Our starting design is an antibody Fv, modelled against the bacterial copper chaperone CopZ.

The target sequence: MSESKVLKAILRVEGMSCSHCASAVEKALRKIEGVVGVRVDLTENKAEVEYLGRDIKDIIDSFNRGSHYRVSLFNNGKEGQSFL

The starting Fv: VH: QVQLQQSDAELVKPGASVKISCKASGYTDPYVYMHWVKQKPEQGLEWIGYIILQVGFTKYNEKFKGKATLTADKSSSTAYMQLNSLTSEDSAVYFCKMSYYDYWGQGTTLTVSS VL: DIVMTQSQKFMSTSLGNRVSVTCKASQNIGKDLAWFQQKPGQSPKTLIYSASERASGVPDRFTGSGSGTDFTLTINNVQSEDLAEYFCQQNLLLPYTFGGGTKLEIK

Predicted structure:
């Protein structure tokens, strides 16, 4: 599969305070259609999300509806719309 | 106008494998999420997984990992589902479904007969 | 996994009546719910997406309502061709899951 065509976004994660929480955030993000990779940084309260074929804002909205945690774009912009 | 055409019904023996196809046409989306759904009488509908047709990325319901393998041929716009080590529990109608709107395949009936 | 429950497996009604099919999610799914109609011997057909949005070509006598955990499909002025099974599905989180279905009988 071509990971060079994968889009990336960095999300700020609220409510993440321990390694168990980081694992829960990762698992929740991976349950969203279009998410192909997740890397959570507990010390920075961030998640790097790799995705395809969806607007990152739709992924964020799905996560926030389905989780006790909240995420938002860390760097405001449509970085996922840059071509790979 | 989007259409999904599935391969014909299959009658197979236990222990065999089968490969069901779903050919998509009429779409313009740069990425197509093709979902697969199992329907048994009296047991309802179960989501198997999806494949992104253009890149081959897959996600599986844990229940079907090892049973189902999803693949795609971008050049023919065709998704495939291979079912392995067939038992009578795999006898069902299998649908492909494109994300959003009214695009379901017609269904492929699989009968596993001993 | 998110469990979708349709508590009524069978419903019976008469032509012209109003019926309501209910669906309950085991957690808040916002409006990420679809309703499908499956007539005997046919593939499912999407009636409602996003809890309340009718799919193209669906008569306006079909309405969806609810959000969060409790959802309703209402069929006004029931017609003979509405003989079918109705399923809800959540599409918020993988694995996507379906309700057990409600079979509508028309007498």
């Amino acid at each position: 599969m071509s990971e060079s065509k994968v889009l990336k976004a960095i999300l700020r994660v609220e409510g993440m305070s321990c390694s168990h929480c980081a694992s829960a955030v990762e698992k929740a993000l991976r349950k969203i259609e279009g998410v192909v990779g997740v890397r959570v940084d507990l010390t920075e309260n961030k998640a790097e999300v790799e995705y395809l074929g969806r607007d990152i804002k739709d992924i964020i909205d799905s996560f926030n509806r389905g989780s006790h945690y909240r995420v938002s774009l860390f760097n405001n912009g449509k970085e996922g719309q840059s071509f790979l | 106008q989007v259409q999904l055409q599935q391969s014909d019904a299959e009658l197979v023996k236990p222990g065999a494998s089968v490969k069901i196809s779903c050919k998509a046409s009429g779409y313009t989306d740069p990425y197509v999420y093709m979902h697969w759904v199992k329907q048994k009488p009296e047991q309802g509908l179960e989501w198997i997984g999806y494949i992104i047709l253009q890149v081959g990325f897959t996600k599986y319901n844990e229940k079907f990992k090892g049973k189902a393998t999803l693949t795609a041929d971008k050049s023919s716009s065709t998704a495939y589902m291979q079912l392995n080590s067939l038992t009578s529990e795999d006898s069902a109608v299998y649908f492909c479904k494109m994300s959003y709107y009214d695009y379901w395949g017609q269904g492929t009936t699989l009968t596993v007969s001993s | 996994d998110i469990v979708m429950t349709q508590s009524q497996k069978f419903m019976s009604t008469s032509l012209g009546n109003r019926v309501s099919v209910t669906c309950k999610a085991s957690q808040n799914i916002g409006k990420d719910l679809a309703w499908f109609q499956q007539k005997p011997g046919q593939s499912p057909k999407t009636l409602i997406y996003s809890a309340s949005e009718r799919a193209s070509g669906v008569p306006d006598r079909f309405t969806g309502s609810g959000s969060g955990t409790d959802f309703t499909l209402t069929i006004n002025n029931v017609q003979s061709e509405d003989l079918a099974e109705y399923f809800c599905q959540q599409n918020l989180l993988l694995p996507y899951t379906f309700g057990g279905g409600t079979k509508l009988e028309i007498k």

Numbering runs sequentially along each chain, without an antibody numbering scheme. Binder residues carry VH or VL, and all others belong to the target. Everything here is computed rather than measured, both the structures and the binding outcomes.

The Fv gathers around a target loop containing E33. VH H35, VH S99 and VL Y96 hydrogen bond to that glutamate, while VH Y33 and VH Y50 lie against it. Nearby, VH Y31 and VH I52 contact target L52, and VH F57 rests on the strand residue V36. VH K59 and VL L94 hydrogen bond to the backbone of the helical residues R30 and K31, respectively. On another helix, target R65 forms a salt bridge with VL D32 and touches VL L92. This design is our current lead, and each variant is built on and compared with the lead of the moment.

Modeling suggests that, upon VH F57S + VL D32V, the binder loses much of its affinity. Serine removes the ring that covers target V36, and valine removes the charge that pairs with R65. The variant cannot be placed reliably on the target, and either loss could be responsible.

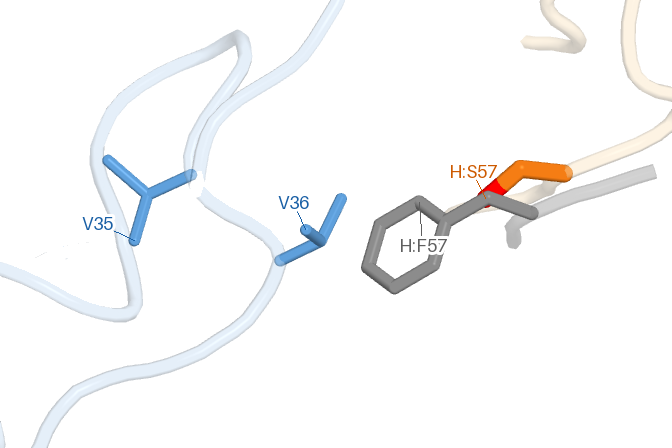
VH F57S beside target V35 and V36, with the old side chain in gray, the new one in orange and target residues in blue. These views use one predicted model apiece and draw its polar contacts as dashes; the description keeps to bonds found in a majority of the models.

Bottom line on VH P30K + VH Y33F: greatly improved predicted binding. VH 30 makes no lasting contact as either residue. VH 33 gives up its hydrogen bond to the target L52 backbone, stays against E33 and G34, and adds G53, while VH V55 now meets L52. A ring without a hydroxyl may settle better against these glycines, although replacing the proline could also relax the loop. Both mutations go into the current lead.

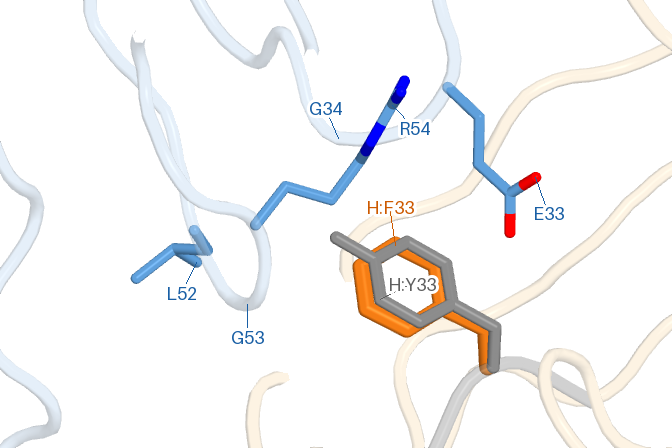
VH Y33F with target E33, G34, L52, G53 and R54.

When VH F57Y + VH S99T is introduced, the predicted complex is about as tight as before. The tyrosine stays on target V36 and adds a hydrogen bond to the V35 backbone. The threonine keeps the bond to E33 and also presses against it. These conservative changes add contacts without a net benefit, so we leave them behind.

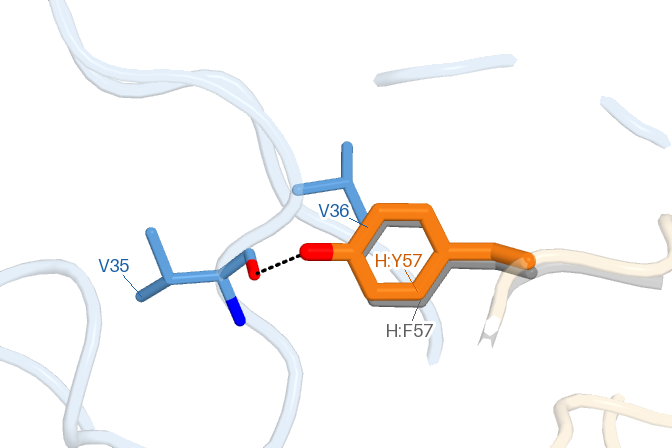
VH F57Y with target V35 and V36.

With VH F57M + VL N28W, modeling suggests a large loss of affinity. Methionine still reaches target V36 and also touches G34, while VL 28 only grazes R65, before and after. The contacts offer no clear explanation. Perhaps a flexible chain covers V36 less well than a flat ring, or the bulky tryptophan is poorly accommodated.

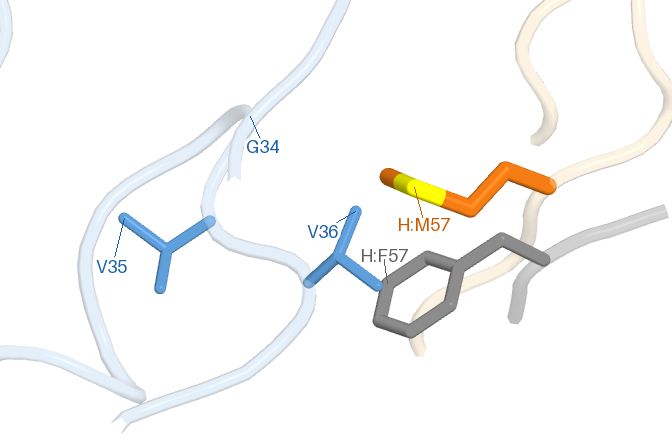
VH F57M with target G34, V35 and V36.

Bottom line on VH Y100S + VL L92D: predicted binding essentially unaffected. VH 100 loses a faint contact with target G53 and R54. VL 92 trades a leucine lying across S62, R65 and G66 for an aspartate that hydrogen bonds to S62 and forms a salt bridge with R65. That chemistry suits a hydroxyl and a positive charge, but VH Y31 also slips off G53, and gains and losses may cancel. The current lead stands.

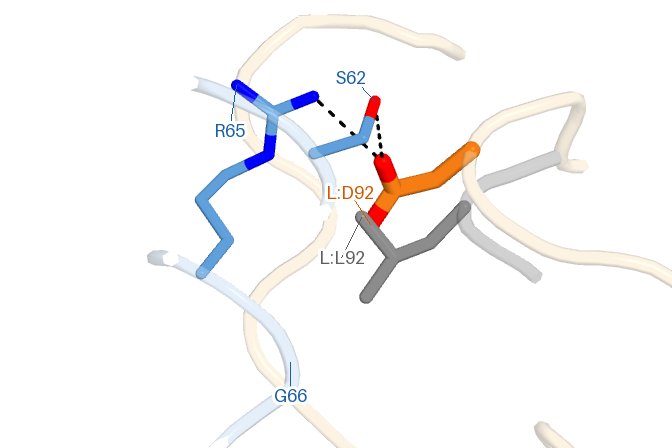
VL L92D with target S62, R65 and G66.

When VH Y50S + VH V55W is introduced, the modelled complex is far weaker, and no dependable arrangement emerges. In the current lead, VH Y50 lies against target E33 and hydrogen bonds to the G34 backbone, and serine is probably too short for either job. Tryptophan may also crowd target L52, where the small valine fits.

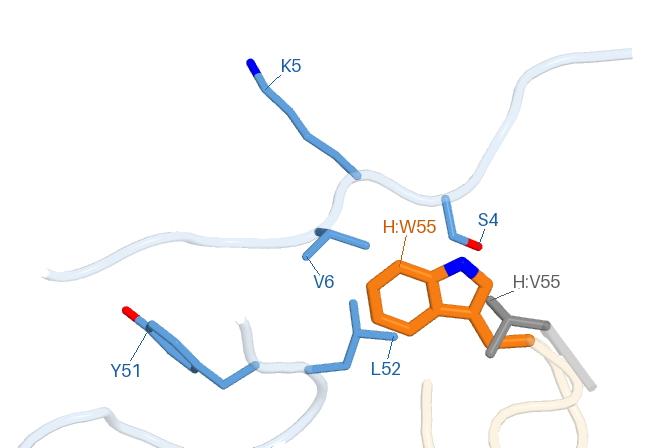
VH V55W, laid onto the earlier design's pose, near target S4, K5, V6, Y51 and L52.

Modeling suggests that VH Y31F + VH F33D costs a great deal of affinity. VH Y31 touches target S4, L52 and G53 in the current lead, and VH F33 covers E33, G34 and G53. The variant's position is too uncertain to read new contacts. Replacing a ring with a negative charge beside target E33 is a plausible problem, though the lost hydroxyl at VH 31 may contribute.

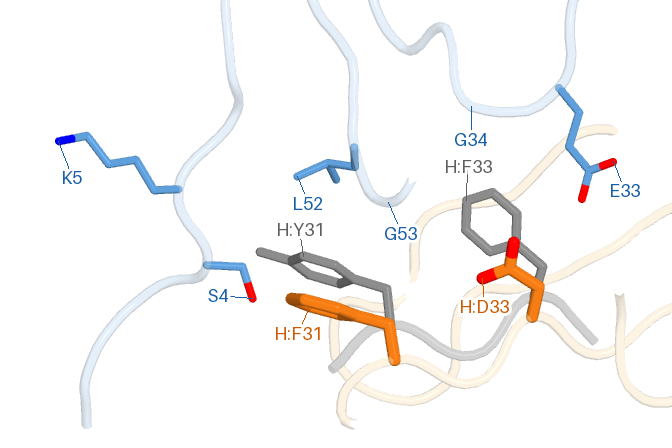
VH Y31F + VH F33D, laid onto the earlier design's pose, with target S4, K5, E33, G34, L52 and G53.

Bottom line on VL L93W + VL L94E: much poorer predicted binding. Tryptophan keeps target K31 and G66 and extends to A28 and S67. Glutamate keeps the backbone bond and contact with K31, but forms no salt bridge. Meanwhile, VL Y96 shifts its hydrogen bond from the E33 side chain to the backbone, and VL L92 leaves R65. The extra bulk or charge seems to disturb neighbors along this loop.

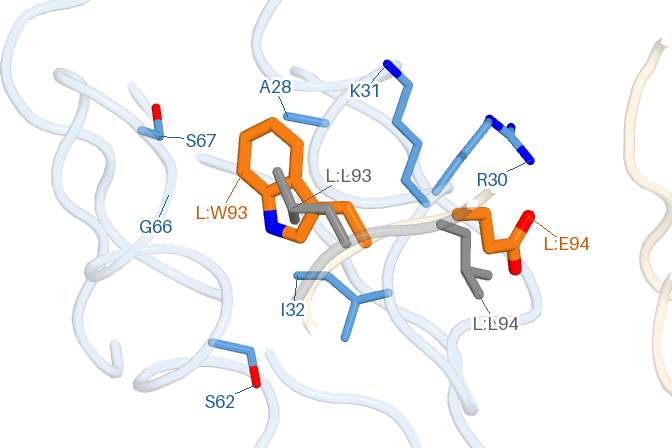
VL L93W + VL L94E with target A28, K31, G66 and S67 among the surrounding residues.

When VH F33Y + VL Y96R is introduced, the predicted complex is far weaker. VH 33 regains its bond to the target L52 backbone and loses G53. At VL 96, a salt bridge to E33 replaces the tyrosine's hydrogen bond. That sounds attractive, but burying an arginine can be costly, and this variant also undoes part of our earlier gain. We cannot separate the two effects.

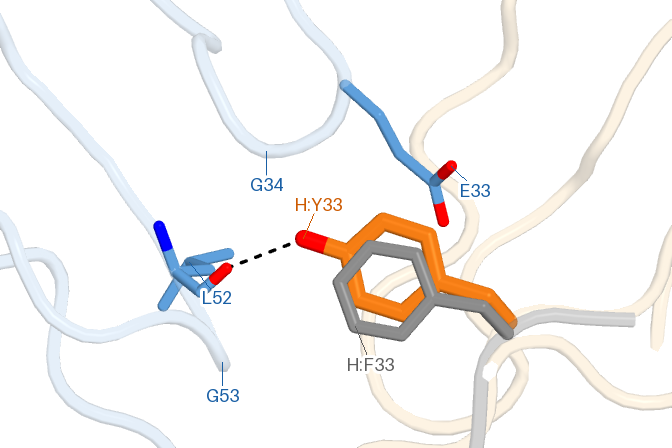
VH F33Y with target E33, G34, L52 and G53.

For VH Y50S + VH Y100W, modeling suggests a clear loss of affinity. Serine only brushes target E33 and loses the bond to the G34 backbone. Tryptophan makes firmer contact with R54 than the tyrosine does, apparently without compensating. Both variants with serine at VH 50 fare poorly, which points toward a need for the larger side chain.

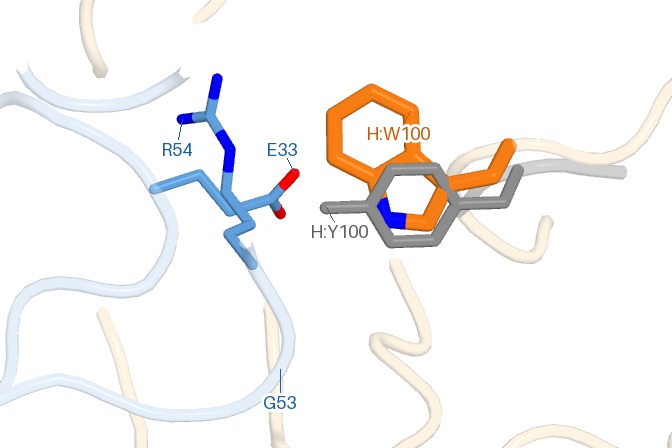
VH Y100W with target E33, G53 and R54.

Bottom line on VH Y50F + VL L93V: sharply poorer binding in the model. Phenylalanine stays against target E33 but has no hydroxyl for the G34 backbone. Valine keeps K31 but falls short of G66. Either trim could matter, although that missing bond to G34 is shared with the serine replacement, suggesting that the hydroxyl of VH Y50 does useful work.

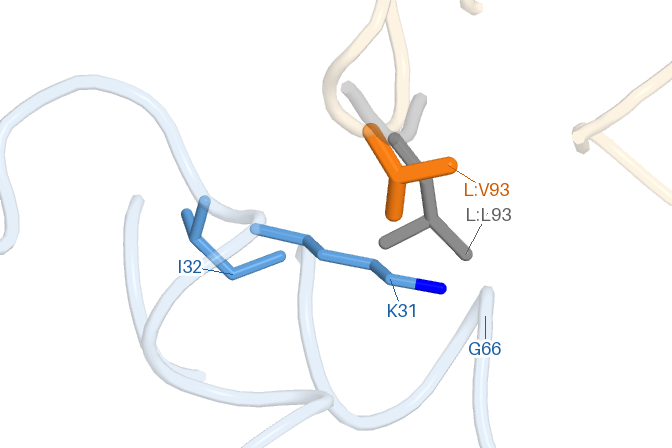
VL L93V with target K31, I32 and G66.

When VH F57Y + VL L92D is introduced, the predicted complex is much weaker. The tyrosine again contacts target V36 and bonds to the V35 backbone, and the aspartate again engages S62 and R65. Each has appeared in a neutral variant, and these contacts do not explain the drop. Evidently, a mutation tolerated with one partner need not be tolerated with another.

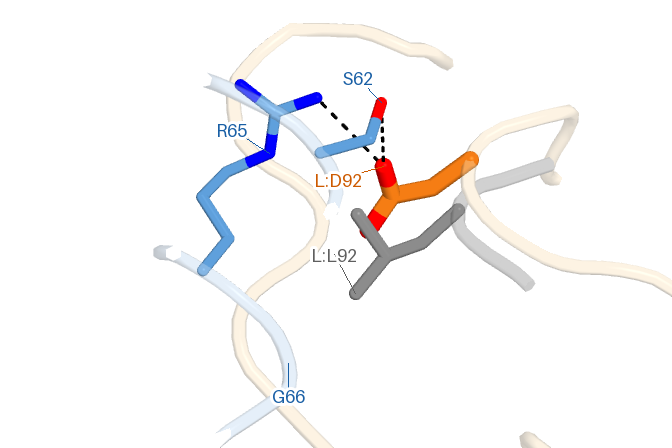
VL L92D alongside target S62, R65 and G66.

Modeling suggests that, upon VH Y31R + VL L94I, affinity falls steeply. Arginine keeps only target G53, giving up the tyrosine's contacts with S4 and L52. Isoleucine preserves both the backbone bond and the contact with K31. The visible loss is at VH 31, where a ring probably suits the hydrophobic L52 better, but a cost from isoleucine's different branching remains possible.

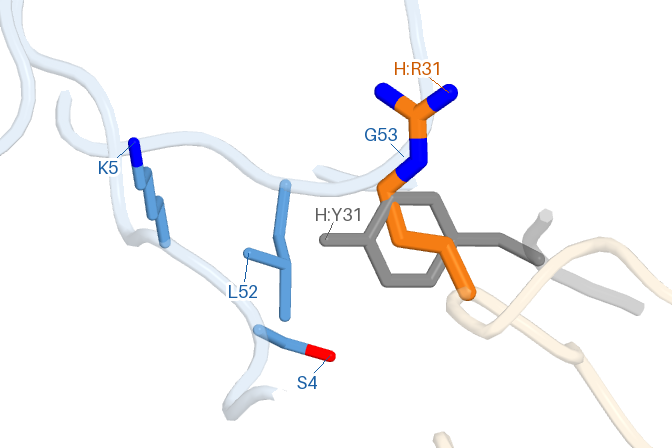
VH Y31R with target S4, K5, L52 and G53.

Bottom line on VL E53T + VL N91Q: improved predicted binding. Neither position holds a steady contact with the target, before or after, so direct contacts cannot account for this. Removing a charge or adjusting the support beneath the third VL loop might help indirectly. Both mutations join the current lead.

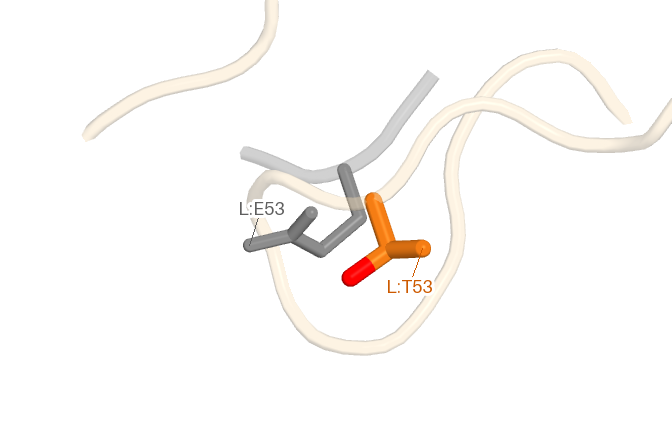
VL E53T, with no target residue close enough to be drawn.

When VH Q54E + VL L92D is introduced, the modelled complex is about the same in strength. VH 54 stays out of regular contact. The aspartate makes its familiar bonds to target S62 and R65, and VL N28 settles against R65, but VH Y31 loses G53 and VL L93 loses G66. This looks like an even trade, and we keep the current lead.

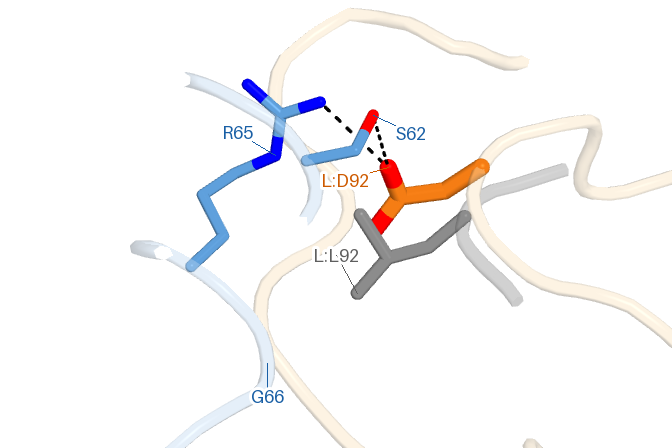
VL L92D next to target S62, R65 and G66.

Modeling suggests that, upon VL D32L + VL L92D, the binder gains affinity. VL 32 surrenders its salt bridge with target R65 and now only skims S62 and R65. VL D92 takes over that bridge and hydrogen bonds to S62, with the same neighboring gains and losses as in the previous variant. Earlier variants carrying VL D92 all retain VL D32, and none improves. My inference is that R65 is better served by one acid than by two close together. This pair is carried into the current lead.

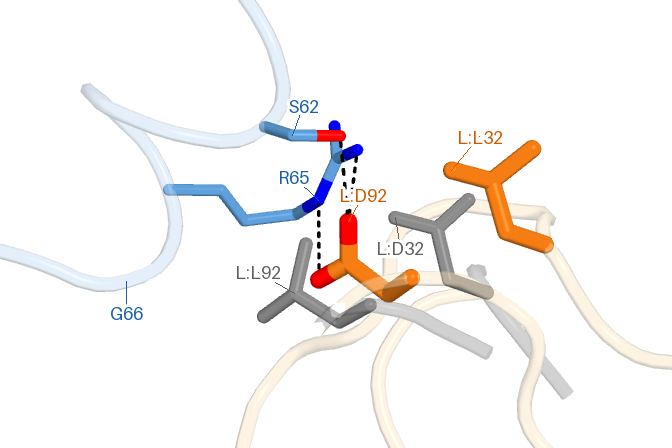
VL D32L + VL L92D with target S62, R65 and G66.

Bottom line on VH Y31F + VL L94Q: far poorer predicted binding, with no trustworthy placement on the target. In the current lead, VH Y31 contacts target L52 and hydrogen bonds to the K5 backbone, while VL L94 lies against K31 and E33. Removing the hydroxyl from one and making the other polar could each loosen the fit.

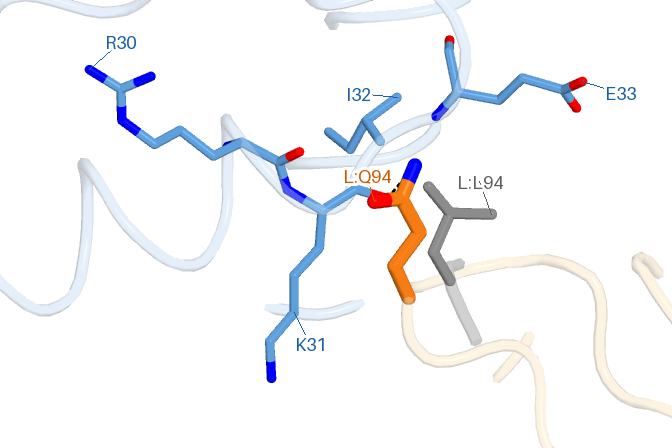
VL L94Q with target R30, K31, I32 and E33.

When VH F33L + VL L94I is introduced, the predicted complex is far weaker, and its geometry is again uncertain. Both positions remain hydrophobic, so shape may be the issue. Leucine lacks the flat face that VH F33 presents to target E33, G34 and G53, and isoleucine branches closer to the backbone beside K31. We keep neither mutation.

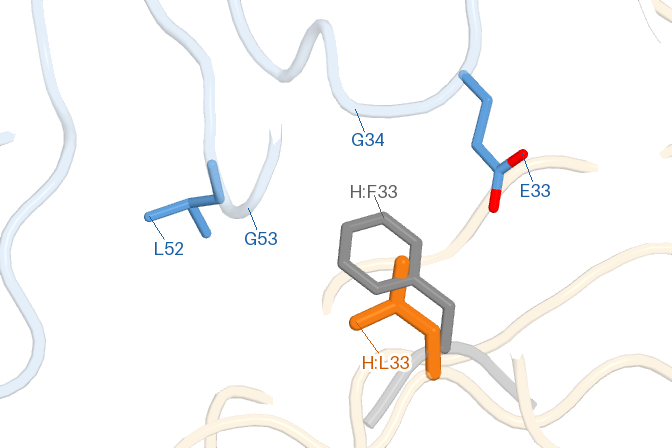
VH F33L, laid onto the earlier design's pose, with target E33, G34, L52 and G53.

The best design overall therefore carries VH P30K + VH Y33F and VL D32L + VL E53T + VL N91Q + VL L92D. Its interface is modelled with confidence, and it is predicted to bind far better than the starting Fv.

Here is its sequence: VH: QVQLQQSDAELVKPGASVKISCKASGYTDKYVFMHWVKQKPEQGLEWIGYIILQVGFTKYNEKFKGKATLTADKSSSTAYMQLNSLTSEDSAVYFCKMSYYDYWGQGTTLTVSS VL: DIVMTQSQKFMSTSLGNRVSVTCKASQNIGKLLAWFQQKPGQSPKTLIYSASTRASGVPDRFTGSGSGTDFTLTINNVQSEDLAEYFCQQQDLLPYTFGGGTKLEIK

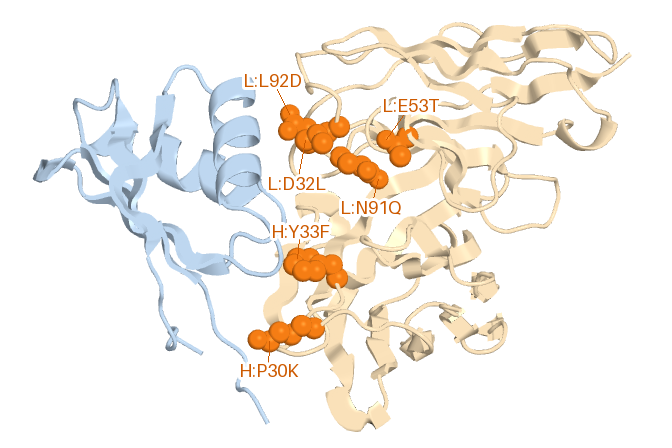
The whole final complex, with the target in pale blue, the binder in pale orange and side chains that differ from the start as orange spheres.

So what does CopZ want from a binder? Mutations always come in pairs here, so preferences at single positions are inferences. The predictions favor surrounding target E33 with hydrogen bond donors: VH H35, VL Y96 and a small hydroxyl side chain at VH 99. They favor phenylalanine at VH 33 against the loop glycines, and tyrosines at VH 31 and VH 50, whose hydroxyls reach the target backbone. Target L52 and V36 take hydrophobic cover from VH Y31, VH I52 and a ring at VH 57.

Along the helices, the predictions favor keeping VH K59 by the R30 backbone and leucines at VL 93 and VL 94 beside K31. Target S62 and R65 are best met by an aspartate at VL 92, paired with leucine at VL 32 and with VL N28 alongside. The mutations without direct contacts, VH P30K, VL E53T and VL N91Q, are worth retaining, though their roles are unexplained.

The predictions argue against shrinking the interface aromatics, placing a charge at VH 31, VH 33 or VL 96, and replacing those VL leucines beside K31. They also warn against trusting a new hydrogen bond or salt bridge by itself, since several variants gain one and are predicted to bind no better, or much worse.